# A nanobody against a Photorhabdus cytoplasmic protein

The starting design was a 126-residue nanobody (VHH) that sat against helices and neighbouring loops of its target, a cytoplasmic protein from Photorhabdus.

Target sequence: MRVISRTPFIEAQKRFPNERDAIQGVYLLLKSLNVKTPLELKQYFPSLDRFKYRARWWCIDIGGNNVRLLAFIEFSMGHCYIKHILSHTEYDKLTDYYRRNRA

Starting nanobody: EVQLVESGGGLVQPGGSLRLSCAASGRTSRILSMAWYRQAPGKGRELVAGIAPYLRPDYADSVKGRFTISRDNAKNTLYLQMNSLRPEDTAVYYCAASNAFFPGGLSRMRRYINYWGQGTLVTVSS

CDR3 supplied most of the interface. Its Phe101 lay against target Gly25, Val26, Leu29 and Phe45 and made a backbone hydrogen bond with target Tyr44. Binder Ala100, Phe102 and Tyr112 gathered around target Pro46, binder Pro103 met target Ala22 and Val26, and binder Arg108 formed a salt bridge with target Asp61. From CDR1, Leu32 touched target Leu29 and Tyr44. From CDR2, Tyr54 covered target Gly25, Leu28 and Leu29, while Arg56 paired with target Asp21.

All structures and binding outcomes here were predicted, and none was measured. Numbering runs sequentially along each chain and follows no antibody scheme. Each variant was made by mutating the best nanobody so far, called the reference, and only a variant that beat it was carried forward.

## 1. Phenylalanine 101 to valine

With phenylalanine 101 changed to valine, predicted binding went down sharply. The ring had spanned target Gly25, Val26, Leu29 and Phe45, and without it the nanobody could not be placed reliably. Valine is also hydrophobic, but was probably too short to fill this patch.

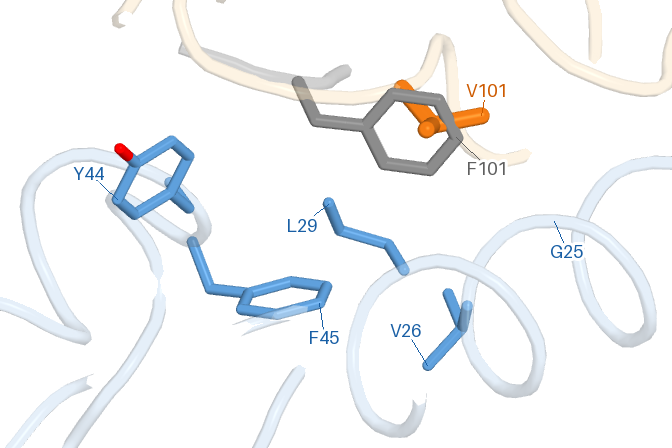
Phenylalanine 101 (gray) to valine (orange), with target Gly25, Val26, Leu29, Tyr44 and Phe45 in blue. The close-ups each come from a single predicted structure, whose polar contacts are dashed; the description keeps to bonds found in a majority of the models.

## 2. Arginine 108 to proline

The computed verdict on arginine 108 to proline was essentially unchanged binding. The salt bridge to target Asp61 disappeared, and proline made no lasting contact in its place. This suggested that the charge pair added little to the starting design, which remained the reference.

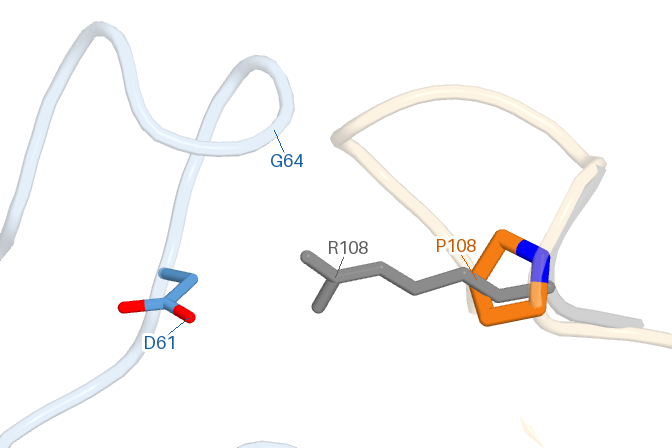
Arginine 108 to proline, beside target Asp61 and Gly64.

## 3. Serine 107 to arginine

The serine 107 to arginine mutation helped predicted binding, and this variant became the reference. Neither residue held a contact with the target. Elsewhere, binder Leu55 came to rest on target Ala22 and binder Pro103 gained a backbone hydrogen bond with target Gly63, while binder Tyr54 left target Leu29. The benefit may have been indirect, through a shift in how the loops sat.

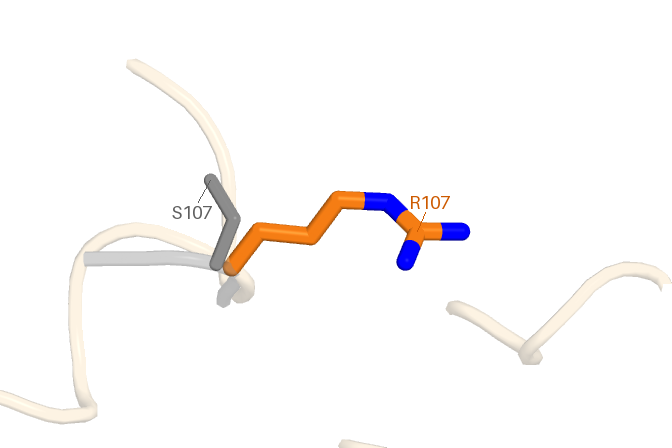
Serine 107 to arginine, with no target residue near enough to show.

## 4. Arginine 108 to glycine

Arginine 108 to glycine came out behind the reference in the prediction. Here the arginine had leaned on target Gly64, a contact that glycine lost. Proline had also lacked contact yet was tolerated in the starting design, so the cost may have come from glycine making the loop more flexible.

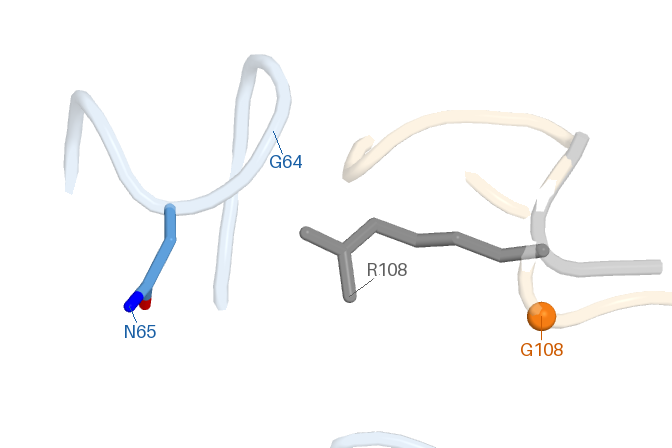
Arginine 108 to glycine, near target Gly64 and Asn65.

## 5. Leucine 55 to asparagine

After leucine 55 to asparagine, the binder showed a large loss in predicted affinity relative to the reference. Leucine had rested on target Ala22, whereas asparagine found no stable partner. The two are similar in size, but a polar amide was probably a poor match for the alanine's methyl group.

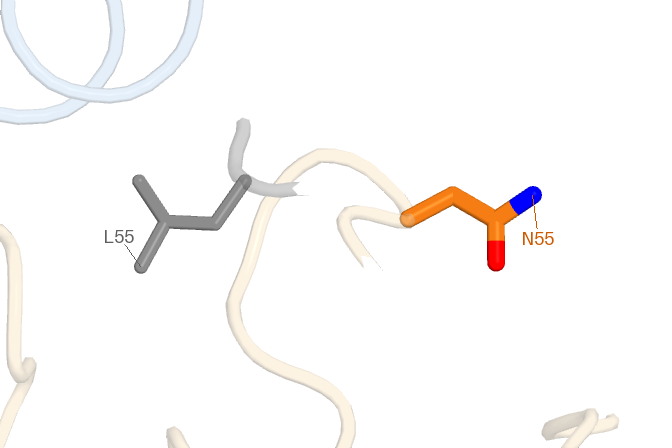
Leucine 55 to asparagine, with the old binder overlaid on the new pose and no target residue near enough to show.

## 6. Phenylalanine 102 to arginine

When phenylalanine 102 was changed to arginine, the modelled hold on the target weakened greatly. The phenylalanine had lain against target Pro46, and the variant had no dependable binding position. Aromatic faces pair well with proline rings, an arrangement that a flexible, charged side chain probably could not reproduce.

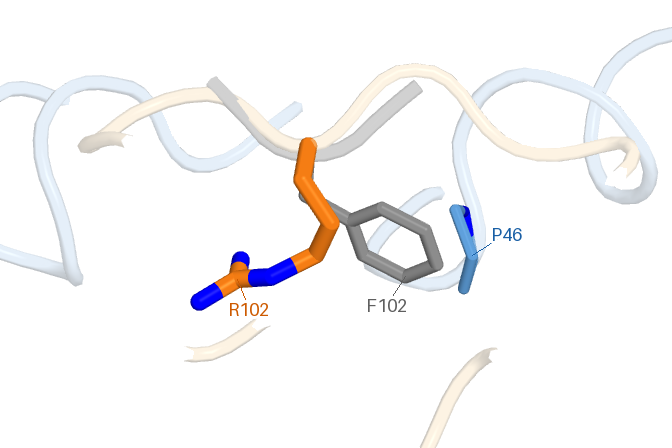
Phenylalanine 102 to arginine, at target Pro46.

## 7. Glycine 105 to asparagine

With glycine 105 changed to asparagine, predicted binding went up, making this variant the reference. Glycine had made no consistent contact, but asparagine reached target Gly64, plausibly because a compact polar side chain suited that exposed backbone.

Binder Tyr54 also regained target Leu29, and binder Pro103 settled against target Ala22. In exchange, binder Leu55 drew back from Ala22, and binder Gly104 lost a backbone hydrogen bond with target Gly64. The gain may have reflected this rearrangement as well as the new contact.

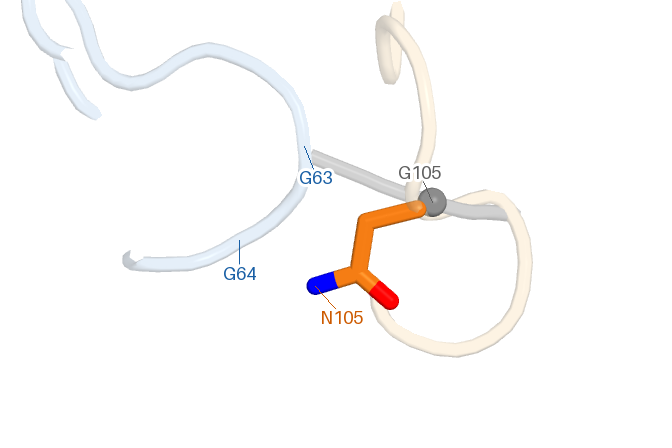
Glycine 105 to asparagine, beside target Gly63 and Gly64.

## 8. Asparagine 99 to valine

The verdict on asparagine 99 to valine was about the same predicted binding, so the mutation was set aside. Both side chains only grazed target Gln43 and Tyr44. There was probably too little contact for a more hydrophobic residue to matter.

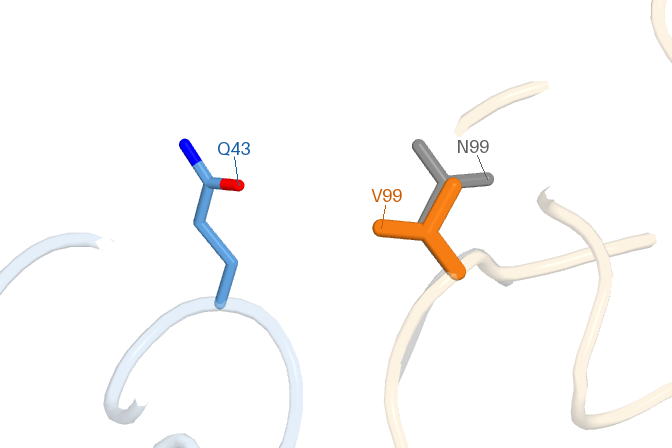
Asparagine 99 to valine, near target Gln43.

## 9. Leucine 32 to tyrosine and tyrosine 54 to tryptophan

Changing leucine 32 to tyrosine and tyrosine 54 to tryptophan hurt predicted binding. The larger residues kept the same target partners: Leu29 and Tyr44 for position 32, and Gly25, Leu28 and Leu29 for position 54. Binder Leu55 gained contact with target Asp21 and Ala22, but binder Phe101 lost target Phe45. The added bulk may have disturbed the seating of Phe101, though neither mutation could be blamed individually.

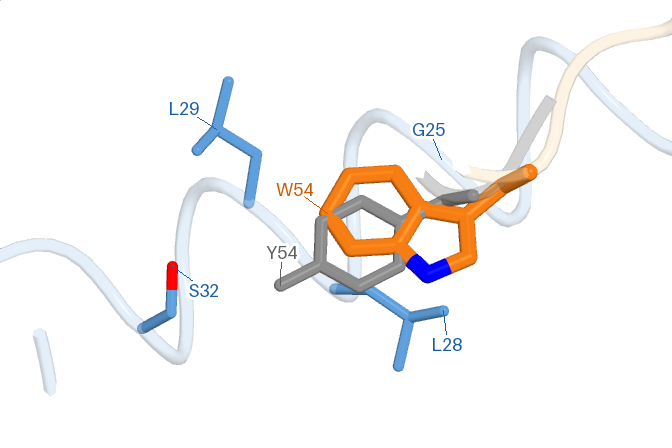
Tyrosine 54 to tryptophan, against target Gly25, Leu28, Leu29 and Ser32.

## 10. Phenylalanine 102 to valine

Phenylalanine 102 to valine was predicted to fall far behind the reference. Once again, removing the ring that met target Pro46 left no trustworthy model of the complex. Since both valine and arginine fared badly, the position appeared to need a broad, flat surface, with hydrophobicity alone being insufficient.

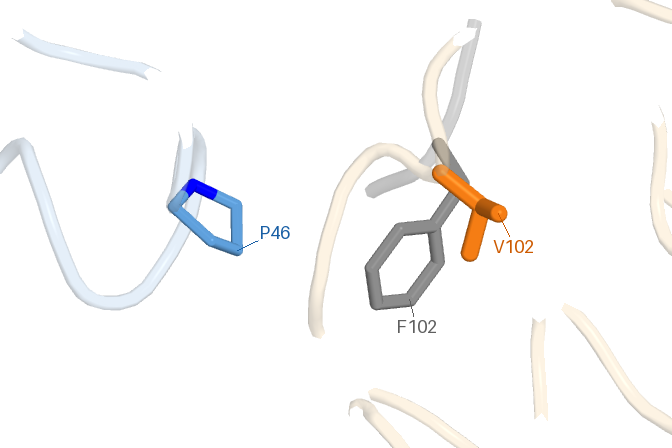
Phenylalanine 102 to valine, at target Pro46.

## 11. Leucine 55 to tyrosine and arginine 56 to serine

After leucine 55 to tyrosine and arginine 56 to serine, computed affinity dropped far below that of the reference. Leucine had only brushed target Asp21, Ala22 and Gly25, and tyrosine made fuller contact with Asp21. Serine, however, scarcely reached that aspartate, with which arginine had formed a salt bridge. Losing the charge pair was a plausible cause, but its effect could not be separated from that of the tyrosine.

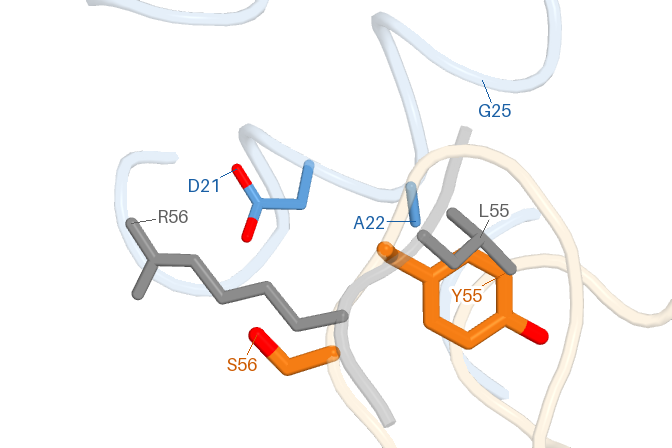
Leucine 55 to tyrosine and arginine 56 to serine, with target Asp21, Ala22 and Gly25.

## 12. Asparagine 99 to methionine

When asparagine 99 was changed to methionine, modelled binding persisted much as before. Despite its length, methionine only skimmed target Gln43 and Tyr44, as asparagine and valine had. This fitted a tolerant position at the rim of the interface.

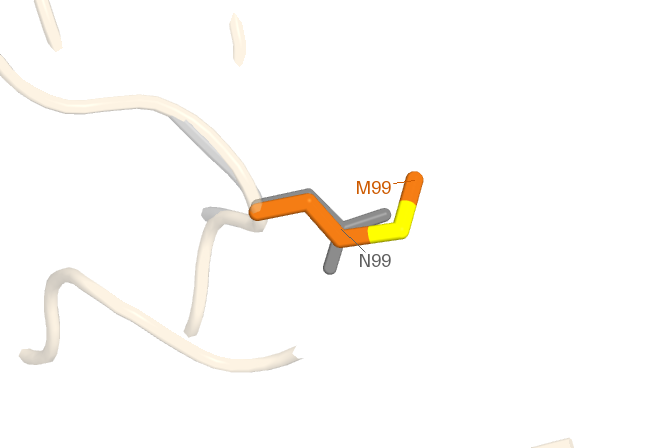
Asparagine 99 to methionine, with no target residue close enough to draw.

## 13. Alanine 100 to methionine and proline 103 to serine

With alanine 100 changed to methionine and proline 103 to serine, predicted binding went down steeply. Alanine had sat against target Pro46. Proline had contacted target Ala22, Val26 and Ile62, with a backbone hydrogen bond to Gly63. The variant could not be positioned with confidence. Methionine may have crowded the site, or serine may have loosened the loop, but neither was tried alone.

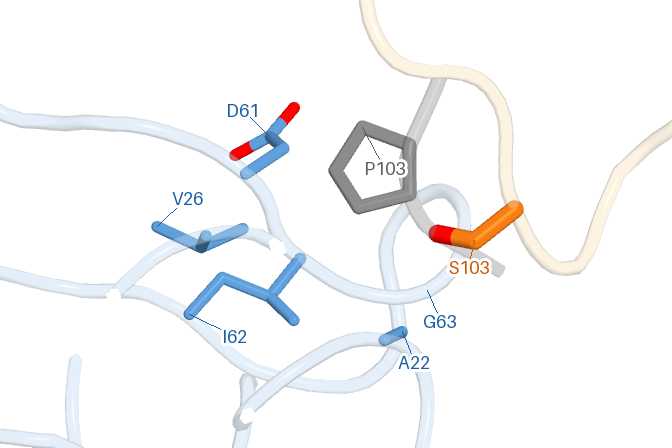
Proline 103 to serine, among target Ala22, Val26, Asp61, Ile62 and Gly63.

## 14. Asparagine 99 to phenylalanine and asparagine 105 to arginine

The computed verdict on asparagine 99 to phenylalanine with asparagine 105 to arginine was reduced binding. Position 99 stayed in marginal contact with target Gln43 and Tyr44, while position 105 lost its contact with target Gly64. Earlier tolerance at 99 made the arginine the likelier cause, although an effect of the phenylalanine was not excluded.

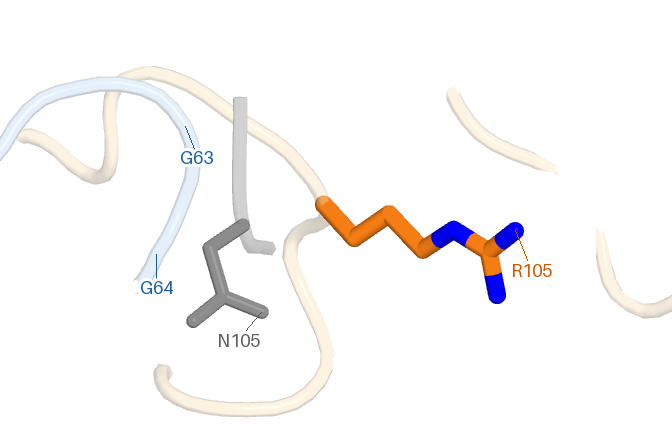
Asparagine 105 to arginine, beside target Gly63 and Gly64.

## 15. Tyrosine 112 to arginine

The tyrosine 112 to arginine mutation hurt predicted binding. Arginine still reached target Pro46, as tyrosine had, but binder Phe102 lost its own contact with that proline. The tyrosine ring may therefore have helped to hold Phe102 in place, besides touching the target itself.

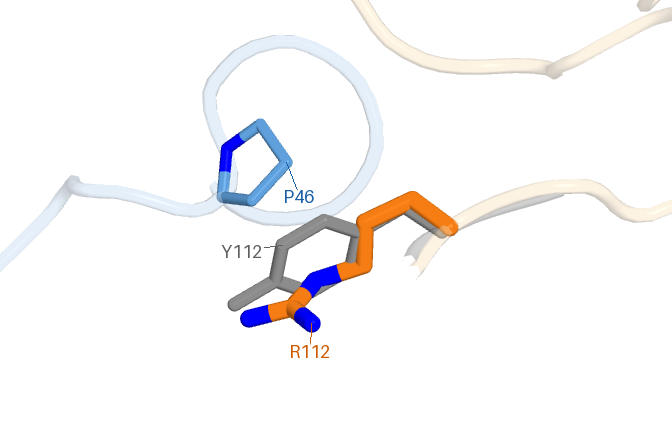
Tyrosine 112 to arginine, at target Pro46.

## 16. Leucine 106 to phenylalanine

Leucine 106 to phenylalanine came out roughly level with the reference in the prediction, and leucine was retained. Neither side chain engaged the target consistently, so the added ring presumably had nothing to bury itself against.

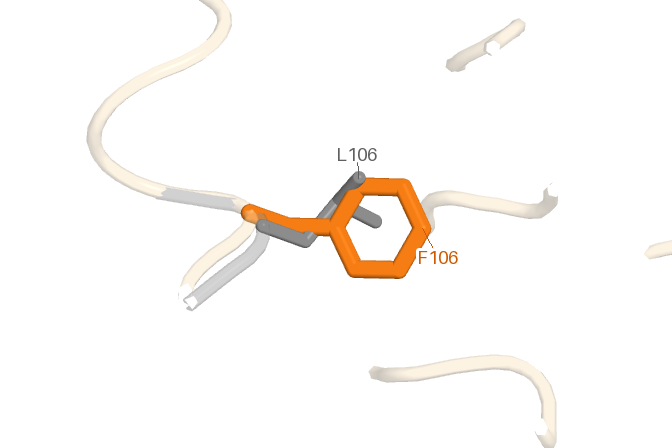
Leucine 106 to phenylalanine, with no target residue close enough to appear.

## 17. Arginine 108 to tyrosine

After arginine 108 to tyrosine, the binder showed a large loss in predicted affinity. In this reference the arginine formed a salt bridge with target Asp61, whereas tyrosine lay against target Gly64. The missing charge was unlikely to be the whole explanation, because proline had been tolerated in the starting design. A bulky ring may have distorted the loop, or the arginine may have mattered more once positions 105 and 107 had changed.

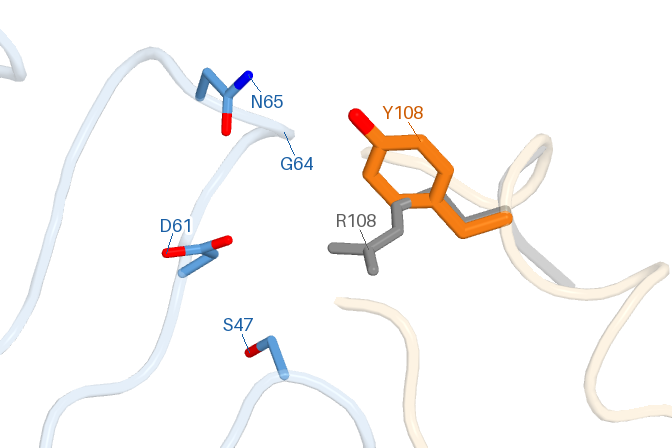
Arginine 108 to tyrosine, with target Ser47, Asp61, Gly64 and Asn65.

## 18. Proline 53 to isoleucine and asparagine 99 to valine

When proline 53 to isoleucine and asparagine 99 to valine were applied together, predicted binding strengthened, and both were carried forward. Position 53 had no regular target contact before or after, and position 99 still only grazed target Gln43 and Tyr44, so these contacts did not explain the gain. Valine alone had been neutral in the same reference, which pointed to the isoleucine, by itself or in combination. Removing the proline may have let CDR2 settle differently.

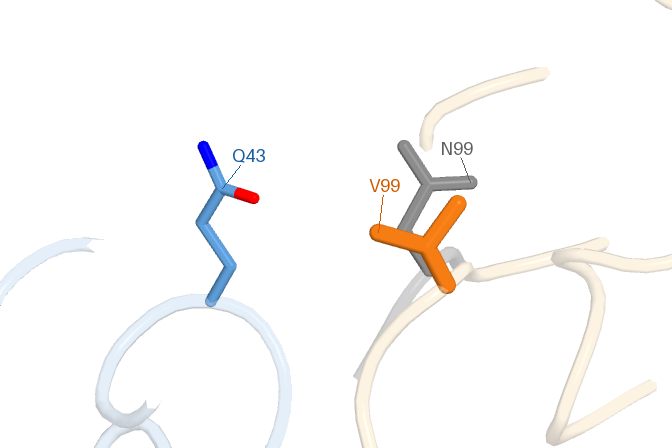
Asparagine 99 to valine, shown with target Gln43.

## The final design and what the target favored

Variant 18 was the best design overall, with a confidently modelled interface and far better predicted binding than the start. It carried proline 53 to isoleucine, asparagine 99 to valine, glycine 105 to asparagine and serine 107 to arginine.

Final nanobody: EVQLVESGGGLVQPGGSLRLSCAASGRTSRILSMAWYRQAPGKGRELVAGIAIYLRPDYADSVKGRFTISRDNAKNTLYLQMNSLRPEDTAVYYCAASVAFFPGNLRRMRRYINYWGQGTLVTVSS

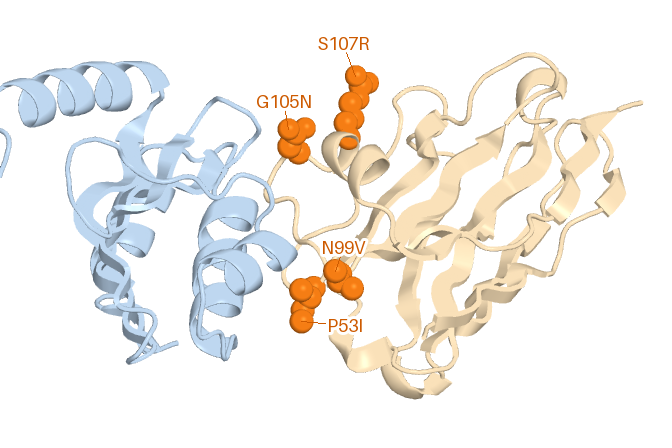
The final complex, with the target in pale blue, the binder in pale orange and side chains that differ from the start as orange spheres.

The predictions favored an aromatic core in CDR3: Phe101 on the target's hydrophobic patch around Val26, Leu29 and Phe45, and Phe102 and Tyr112 on target Pro46. Compact Ala100 and rigid Pro103 accompanied these rings, and backbone hydrogen bonds tied the loop to target Tyr44 and Gly63. Around the core, the favored design kept Leu32 and Tyr54 against target Leu29, positively charged Arg56 against target Asp21, and a nonpolar leucine at 55. Its small, polar Asn105 met target Gly64, and its Arg30 hydrogen-bonded to target Gln43.

The predictions disfavored trading the binder's core rings for short or charged side chains, placing asparagine at 55, or putting glycine or tyrosine at 108. They also went against enlarging 32 and 54 together, and against the paired mutations at 55 and 56, 100 and 103, and 99 and 105. What they favored was an intact core, with gains coming from nearby loop positions that had made little or no contact with the target.